# Reading an antibody interface on ThiS

The target is the thiamine biosynthesis protein ThiS from Desulfovibrionales.

Target sequence: MRIEVQCFATLASHTPQGGSMDVVEGTTIEKLIEMLNIDKNEVRLVFVNGKNQADWSFRIHPGDRIGIFPPVGGG

Starting antibody, heavy (H:) and light (L:) variable domains, each numbered sequentially: VH: QVQLQQPGADLVRPGVSVKLSCKASGYDFDTSDMNWVKQRPGQGLEWIGMIDVKKDETRLSQKFKDKATLTVDKSSSTAYMQLSSPTSEDSAVYYCAREDDDDGLMLYWGQGTLVTVSA VL: DIVLTQSPASLTVSLGQRATISCRASKSVLKFDVNFLEWYQQKPGQPPKLLIYRADNLASGIPARFSGSGSRTDFTLTINPVEADDVATYYCQQESEDSITFGGGTKLEIK

This is the structural model for those sequences.
Amino acid sequence: MRIEVQCFATLASHTPQGGSMDVVEGTTIEKLIEMLNIDKNEVRLVFVNGKNQADWSFRIHPGDRIGIFPPVGGG
Amino acid sequence: QVQLQQPGADLVRPGVSVKLSCKASGYDFDTSDMNWVKQRPGQGLEWIGMIDVKKDETRLSQKFKDKATLTVDKSSSTAYMQLSSPTSEDSAVYYCAREDDDDGLMLYWGQGTLVTVSA
Amino acid sequence: DIVLTQSPASLTVSLGQRATISCRASKSVLKFDVNFLEWYQQKPGQPPKLLIYRADNLASGIPARFSGSGSRTDFTLTINPVEADDVATYYCQQESEDSITFGGGTKLEIK
Repeated sequence: MRIEVQCFATLASHTPQGGSMDVVEGTTIEKLIEMLNIDKNEVRLVFVNGKNQADWSFRIHPGDRIGIFPPVGGG
Repeated sequence: QVQLQQPGADLVRPGVSVKLSCKASGYDFDTSDMNWVKQRPGQGLEWIGMIDVKKDETRLSQKFKDKATLTVDKSSSTAYMQLSSPTSEDSAVYYCAREDDDDGLMLYWGQGTLVTVSA
Repeated sequence: DIVLTQSPASLTVSLGQRATISCRASKSVLKFDVNFLEWYQQKPGQPPKLLIYRADNLASGIPARFSGSGSRTDFTLTINPVEADDVATYYCQQESEDSITFGGGTKLEIK
């Protein structure tokens, strides 16, 4: 399934080329972070379609827009 | 229930550094960042900075980089802000504010410490 | 740093009327799909209290007569209807960059 991903600030280099990627059905936020080679301790907030998702066992759906933010603000 | 306890007032001599405390209770101290906010009498709010308690890492606003030092004592669940070389411009109420676990919002505030730098 | 300009600096409204407070940012606070802007209420002798987060979300325990709107650089806090308990100073705040900033505040009074 196809999703859109953007990582911000100190995590920006982990953004997939073109801002999108394919993942298997059932992929969680936690698994996505791992797939992007991000240390999960460097992630403060994960937004799914503009809403903060604090439960990283949340299963991502086709077409979801995922924003990954480090500590200290949005930027 | 989350509580942030701050002393009500502190009288400070010019040039003598002061260390303000914020004692946290009702949550796991390591789980959220602590912010510090300044408010001069009759004035608005200024963000001083924050400390990531778990990592013991700080971020200060540019204005306060040479004025404030943020530290924590995890064993006593207490955050500290030290003001170096106080002047009358440092006379203000200083709040600590805890971010909530889920959304990173400054949801929980101490009652503030009124710092008065004597002339 | 992002400068937040609030207007008006003070306003007086009648009980039961609508109050509207503006916050304009010097730079967009929109990141991906999220506006990183908050609204706070502060009564004399008290710390600020969170009212609205991420532009338009009502904080827990806040009455529905408070609402937020706007995007990018232009934001509005609306209080409708205004009640006596709403006498306070209101601040907007942004968290879209690594330095948090506040607006200058808007004092609300009841006539």

Structures and outcomes alike are computed by structure prediction, and no experiment has confirmed any of them.

## 1. H:M50I/H:K55N/H:D103Y/L:F32Y

What happens when three heavy-chain loop residues and one in CDR-L1 change together? The modelled interaction gets much weaker, and the current lead stays as it was. The model no longer settles on a placement, so there are no new contacts to read. Before, H:Met50 lies against target Val72, H:Lys55 pairs with target Glu42 and H:Asp103 hydrogen-bonds to target Asn52, while L:Phe32 covers target Gln6, Phe8, Arg65 and Ile66. Losing the lysine's charge may contribute, but four replacements at once leave the blame unassigned.

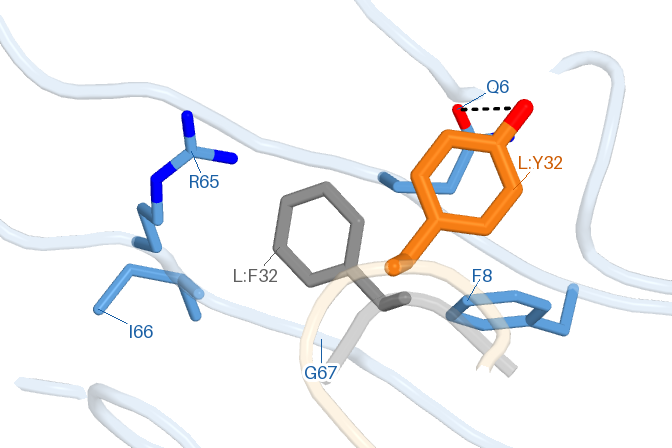
L:F32Y beside target Gln6, Phe8, Arg65, Ile66 and Gly67, with the old side chain gray, the new one orange and the target blue. Each close-up shows one of several predicted models, with close polar atoms joined by dashes; a bond that most other predictions lack is treated as absent in the text.

## 2. H:D102T/H:G104H/L:K31N/L:D98H

Can two CDR-H3 positions and two light-chain positions all change side-chain character at once? The modelled interaction holds about level, so the current lead is kept. H:Thr102 retains the backbone hydrogen bond to target Asn52 but no longer rests on target Ala54. H:His104 gains hydrogen bonds with target Arg44 and contact with target Leu45, and L:Asn31 still lies against target Phe8 and Phe69. Elsewhere, a backbone bond from L:Glu95 to target Gly74 disappears. Gains and losses may simply offset each other.

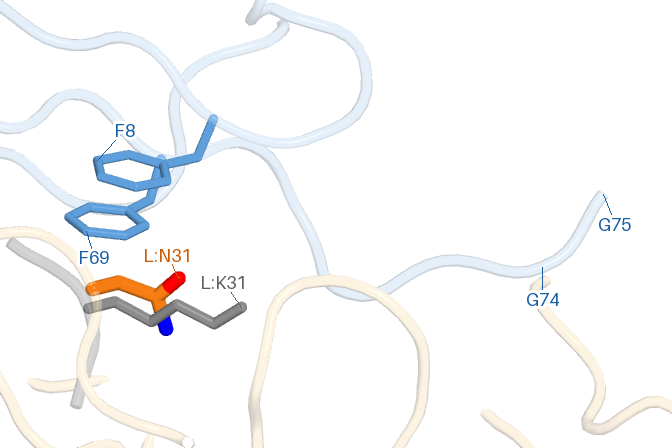
L:K31N beside target Phe8, Phe69, Gly74 and Gly75.

## 3. H:K55N/H:R59L/H:D102L/H:D103V

Suppose CDR-H2 gives up two positive charges and CDR-H3 two negative ones: does the mutant hold on? The modelled interaction weakens greatly, and the current lead is unchanged. Again no reliable placement emerges. What was at stake is H:Lys55 with target Asn41 and Glu42, H:Arg59 against target Val72, and two aspartates hydrogen-bonded to target Asn52, H:Asp102 through its backbone. Greasy side chains cannot replace charge pairing, a plausible reason, though no single replacement can be singled out.

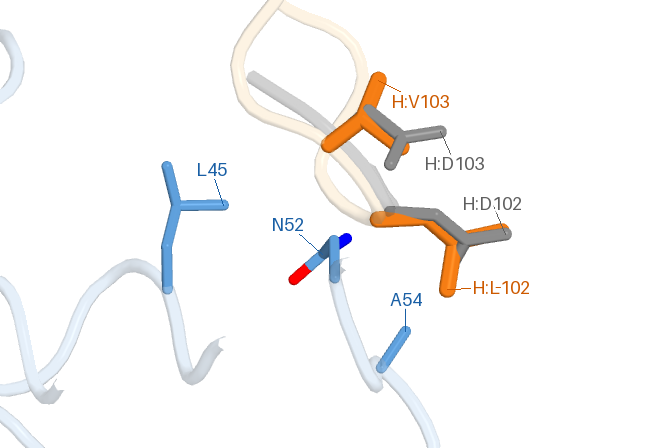
H:D102L and H:D103V, laid onto the earlier design's pose, near target Leu45, Asn52 and Ala54.

## 4. L:F32E

Now a single replacement in CDR-L1: what does a negative charge do in place of an aromatic ring? It makes the modelled interaction much weaker, and the current lead still has its phenylalanine. L:Phe32 had rested on target Gln6, Phe8, Arg65 and Ile66; with glutamate, the model finds no dependable placement. The likely reason is that a charged side chain is poorly suited to a surface containing Phe8 and Ile66, even with Arg65 nearby.

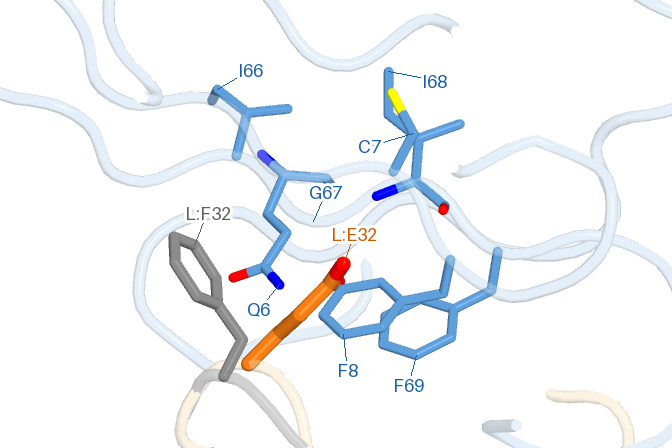
L:F32E, laid onto the earlier design's pose, near target Gln6, Cys7, Phe8, Ile66, Gly67, Ile68 and Phe69.

## 5. H:D103E/H:G104A

What can two small extensions in CDR-H3 do, one adding length to an acid and the other a methyl group to a glycine? The modelled interaction gets stronger, and this mutant becomes the current lead. H:Glu103 keeps the hydrogen bond to target Asn52 and now also lies against that residue. H:Ala104 turns a passing touch on target Arg44 and Leu45 into real contact. Away from the replacements, L:Arg54 comes to rest on target Phe47. Extra contact area may explain the gain, which the pair shares.

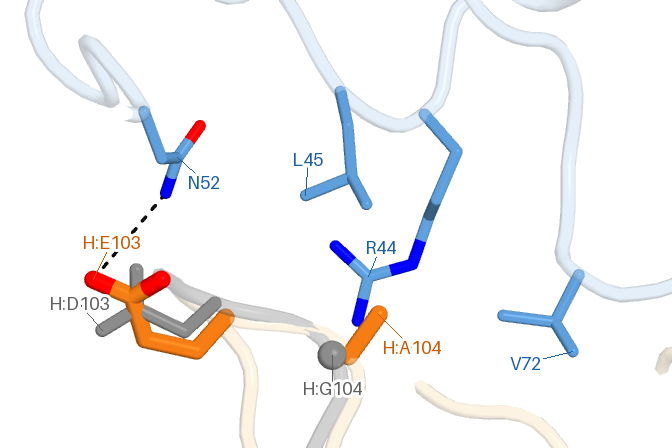
H:D103E and H:G104A beside target Arg44, Leu45, Asn52 and Val72.

## 6. L:K31L/L:E95T/L:S96A/L:E97D

How does the light chain respond when CDR-L1 swaps a lysine for leucine and CDR-L3 takes three modest replacements? The modelled interaction gets stronger again, and all four are carried forward in the new current lead. L:Leu31 covers target Phe8 and Phe69, just as the lysine did, but with a nonpolar side chain that may suit those rings better. L:Ala96 forms a backbone hydrogen bond with target Gly75, while L:Thr95 and L:Asp97 only graze the neighboring glycines. The credit belongs to the group.

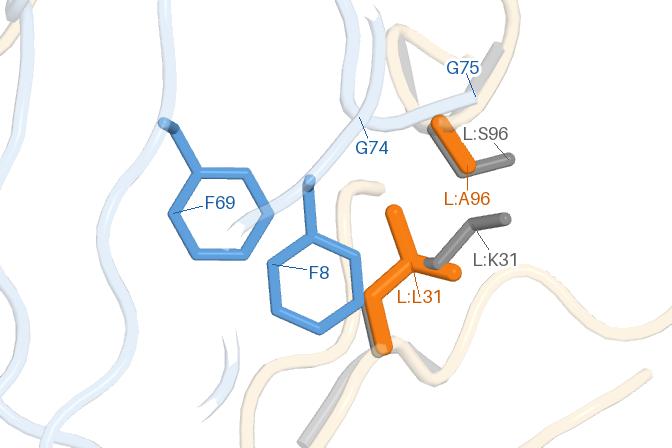
L:K31L and L:S96A beside target Phe8, Phe69, Gly74 and Gly75.

## 7. L:R54L

L:Arg54, in CDR-L2, becomes leucine: is a nonpolar side chain an adequate stand-in? The predicted interaction becomes much weaker, and arginine remains in the current lead. L:Arg54 had been lying against target Phe47, a partner leucine might be expected to like. Yet the model gives no trustworthy placement for the mutant, so the contacts do not explain the drop. Loss of the positive charge is one possibility.

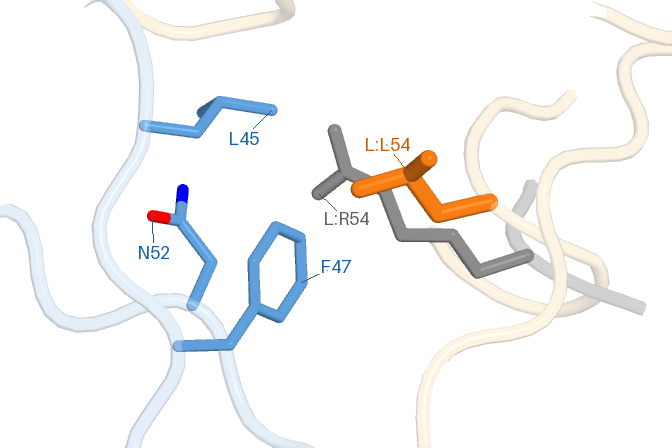
L:R54L beside target Leu45, Phe47 and Asn52.

## 8. H:D33Y

In CDR-H1, H:Asp33 gives way to tyrosine: what does trading charge for an aromatic ring bring? A stronger modelled interaction, and a new current lead. In the preceding lead the aspartate had only slight contact with target Pro71 and Val72. Its early salt bridge with target Arg44 was already gone. H:Tyr33 now lies firmly against Arg44 and Pro71. A large aromatic side chain offers more surface to both, which probably accounts for the improvement, and here the replacement stands alone.

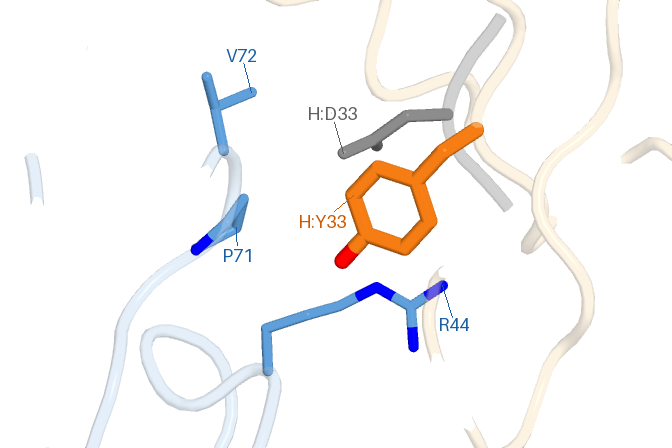
H:D33Y beside target Arg44, Pro71 and Val72.

## 9. H:A104L/L:L31G

If alanine helps fill a spot in CDR-H3, what about leucine there, paired with glycine at L:31 in CDR-L1? The modelled interaction gets much weaker, and neither replacement is kept. H:Leu104 touches the same target residues as alanine, Arg44 and Leu45. L:Gly31, by contrast, hardly reaches target Phe8 and Phe69, which leucine had covered, and H:Asp102 loses its contact with target Ala54. The missing side chain at L:31 is a reasonable suspect, but the pair is not separated.

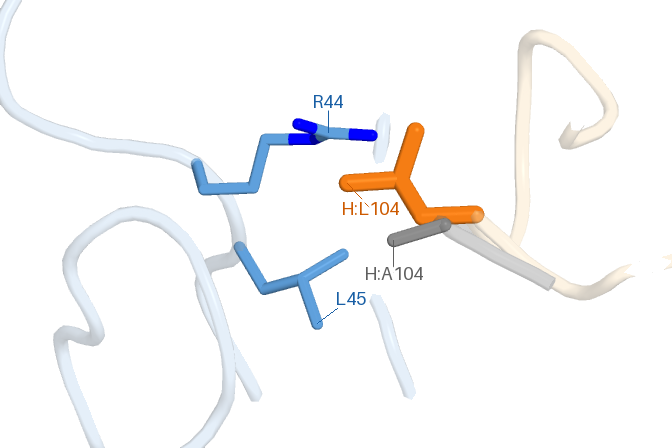
H:A104L beside target Arg44 and Leu45.

## 10. H:E99L

Does CDR-H3 need the acid at H:Glu99, or will leucine, of similar size, serve? The modelled interaction gets weaker, though not drastically, and the glutamate stays in the current lead. H:Glu99 forms a salt bridge with target Arg44; H:Leu99 makes only fleeting contact with Arg44 and Pro71. The hydrogen bond from H:Lys55 to target Asn41 also goes, while L:Ala96 regains a backbone bond with Gly75. An unpaired arginine charge is the simplest explanation.

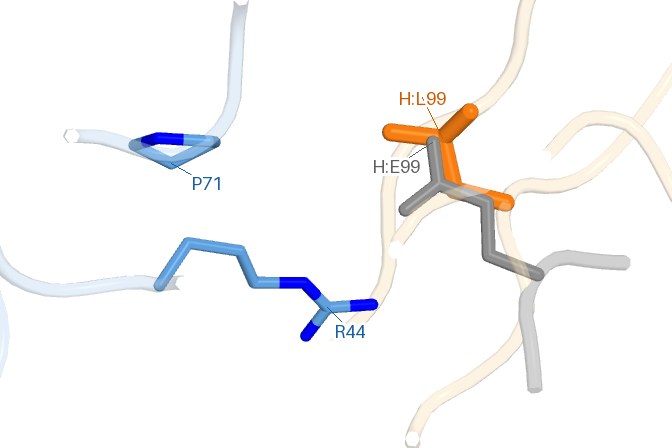
H:E99L beside target Arg44 and Pro71.

## 11. H:E103Y

What if H:Glu103, in the same loop, becomes tyrosine? Essentially nothing changes in the modelled interaction, and the current lead keeps its glutamate. Both side chains lie against target Asn52, but only glutamate hydrogen-bonds to it. L:Arg54 also loses its contact with target Phe47. The tyrosine ring's larger surface may compensate for what is lost.

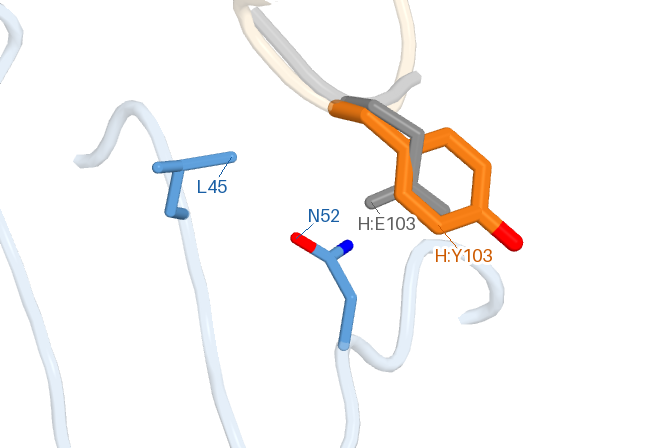
H:E103Y beside target Leu45 and Asn52.

## 12. H:K55Y/L:F32T

Consider one replacement in each chain, tyrosine for lysine in CDR-H2 and threonine for phenylalanine in CDR-L1: can the mutant cope? The modelled interaction weakens greatly, and the current lead is retained. H:Tyr55 still engages target Asn41, but its salt bridge with target Glu42 is gone. L:Phe32 had covered target Glu4, Gln6, Phe8, Arg65, Ile66 and Gly67; L:Thr32 keeps only Phe8. Lost charge pairing and lost surface both fit the result, in unknown shares.

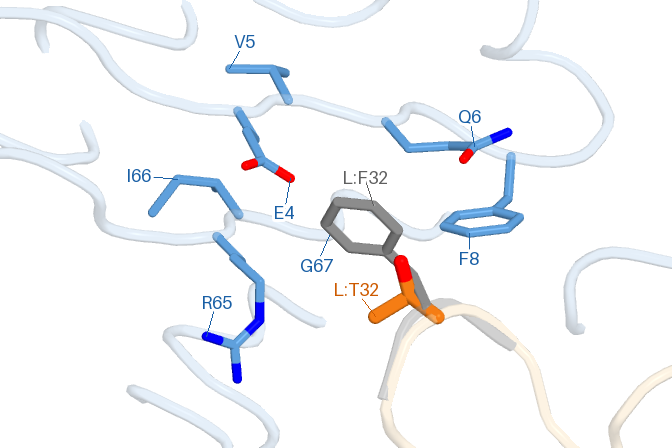
L:F32T beside target Glu4, Val5, Gln6, Phe8, Arg65, Ile66 and Gly67.

## 13. L:V34F

L:Val34 sits in CDR-L1: would a bigger nonpolar side chain do more? The modelled interaction becomes much weaker, so valine stays. Locally little seems to change, since both residues lie against target Phe47 and Gly50. The differences appear elsewhere: H:Met50 leaves target Val72, H:Lys55 loses its hydrogen bond to target Asn41, and L:Phe32 leaves target Glu4, while H:Lys54 gains a bond to Asn41. Perhaps the bulkier ring can be housed only by disturbing the rest.

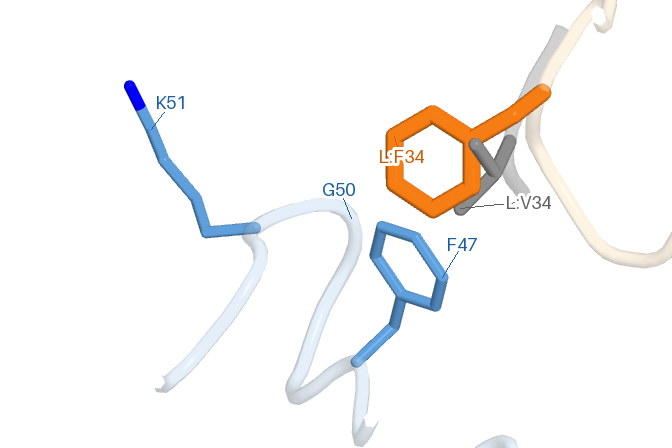
L:V34F beside target Phe47, Gly50 and Lys51.

## 14. H:D101N/L:R54S

How much do two charges matter, one in CDR-H3 and one in CDR-L2, when both give way to neutral side chains? The modelled interaction gets weaker, and the current lead does not change. H:Asn101 preserves the backbone hydrogen bond to target Arg44, as expected when the backbone does the bonding. L:Ser54 loses the contact arginine made with target Phe47. The shorter side chain is a likely contributor, though losing the acid near Arg44 could matter too.

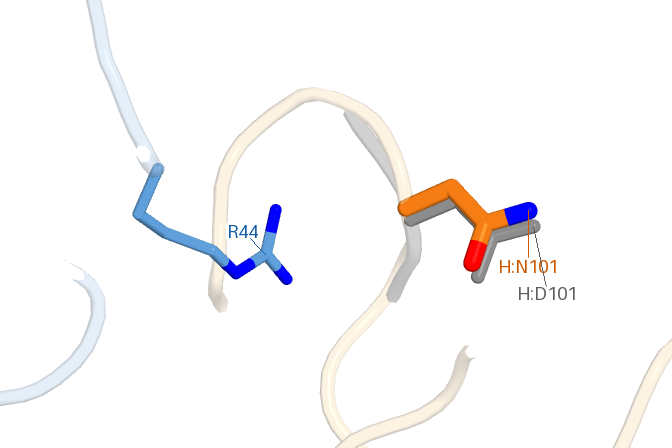
H:D101N beside target Arg44.

## 15. H:D100W/H:E103Y

Tyrosine returns at H:103, now joined by tryptophan at H:100: does the company matter? The modelled interaction becomes much weaker, and the current lead remains. Hydrogen bonds from the backbones of H:Asp100 and H:Asp101 to target Arg44, and of H:Asp102 to target Asn52, all vanish, and H:Tyr103 has no steady contact. Since H:E103Y alone makes almost no difference, suspicion falls on tryptophan, whose bulk may displace the loop, or on the combination.

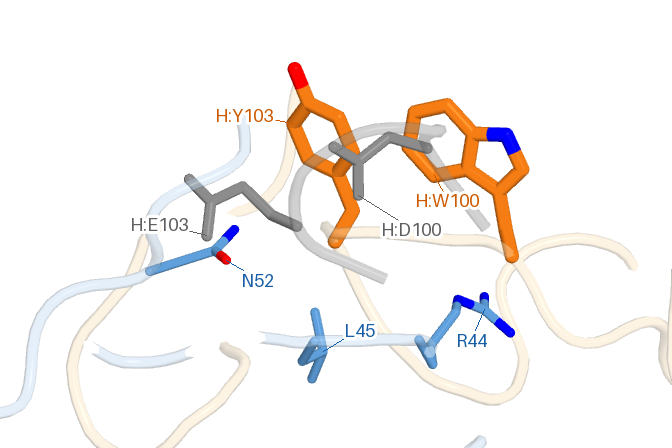
H:D100W and H:E103Y beside target Arg44, Leu45 and Asn52.

## 16. L:V34K/L:D97N

At L:34, what does a long, charged side chain do, with a mild CDR-L3 replacement alongside? The modelled interaction gets much weaker, and neither replacement is adopted. L:Lys34 still lies against target Phe47 and Gly50 and even gains a hydrogen bond to the Gly50 backbone. L:Asn97 merely skims the target, as L:Asp97 did. Meanwhile H:Lys55 loses its bond to target Asn41 and L:Leu31 leaves target Phe8. Placing a charge against Phe47 may cost more than the new bond returns.

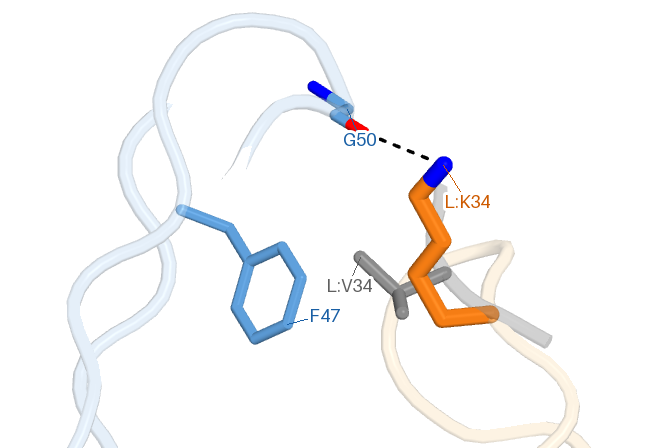
L:V34K beside target Phe47 and Gly50.

## 17. H:D102T/L:F32I/L:D33Y/L:D98N

Will isoleucine serve at L:32 when its neighbor becomes tyrosine and two further acids turn neutral? The modelled interaction weakens greatly, and the current lead stands. L:Ile32 covers target Phe8, Gly67 and Phe69 but gives up Glu4, Gln6, Arg65 and Ile66. L:Tyr33 hydrogen-bonds to target Arg65, where L:Asp33 had a salt bridge. H:Thr102 keeps its backbone bond to target Asn52. A smaller nonpolar surface and a lost charge pair are both plausible causes, not separable here.

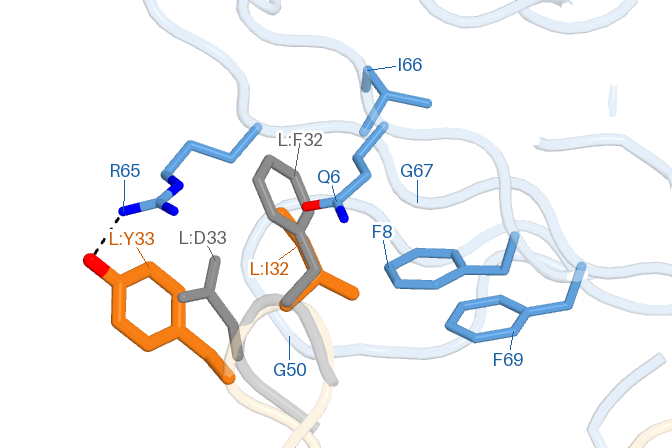
L:F32I and L:D33Y beside target Gln6, Phe8, Gly50, Arg65, Ile66, Gly67 and Phe69.

## The best design

The overall best is the mutant formed at H:D33Y, which also carries H:D103E/H:G104A and L:K31L/L:E95T/L:S96A/L:E97D. Its modelled interaction is much stronger than the starting antibody's.

Final design: VH: QVQLQQPGADLVRPGVSVKLSCKASGYDFDTSYMNWVKQRPGQGLEWIGMIDVKKDETRLSQKFKDKATLTVDKSSSTAYMQLSSPTSEDSAVYYCAREDDDEALMLYWGQGTLVTVSA VL: DIVLTQSPASLTVSLGQRATISCRASKSVLLFDVNFLEWYQQKPGQPPKLLIYRADNLASGIPARFSGSGSRTDFTLTINPVEADDVATYYCQQTADDSITFGGGTKLEIK

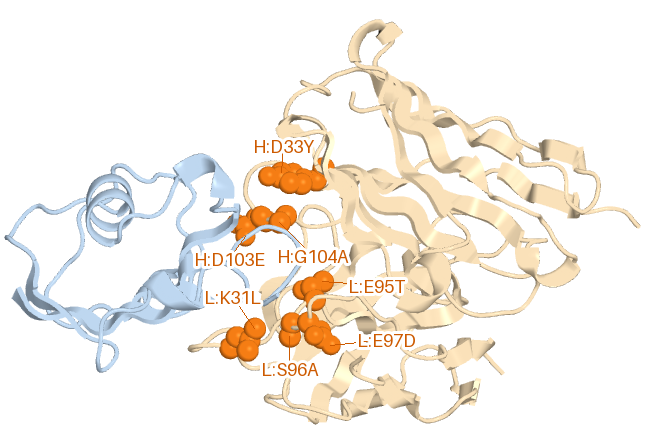
The whole final complex, with the target pale blue, the binder pale orange and the side chains that differ from the start as orange spheres.

## What this target wants from a binder

On the light chain, the predictions favor a nonpolar surface against target Phe8, Phe47 and Phe69. Phenylalanine at L:32 is the clearest need: glutamate alone is much weaker, and tyrosine, threonine and isoleucine all appear in much weaker groups. L:34 favors compact valine over phenylalanine, and probably over lysine. Leucine suits L:31 within a successful group, while glycine there is suspect. Arginine at L:54 is favored over leucine, and L:Asp33 is worth keeping opposite target Arg65, though its replacement was never isolated.

On the heavy chain, target Arg44 favors an acid at H:99 and an aromatic ring at H:33. Next to Asn52, H:103 accepts glutamate or tyrosine; small alanine at H:104 belongs to a winning pair. H:Lys55, facing Glu42, looks valuable, since every group that replaces it fares much worse, but its own share is unknown.

What to avoid, on these predictions, is charge against the phenylalanines, extra bulk at L:34 and probably at H:100, and the loss of charges that pair with Arg44, and perhaps with Glu42 or Arg65. One new hydrogen bond does not guarantee a stronger predicted interface if other contacts give way.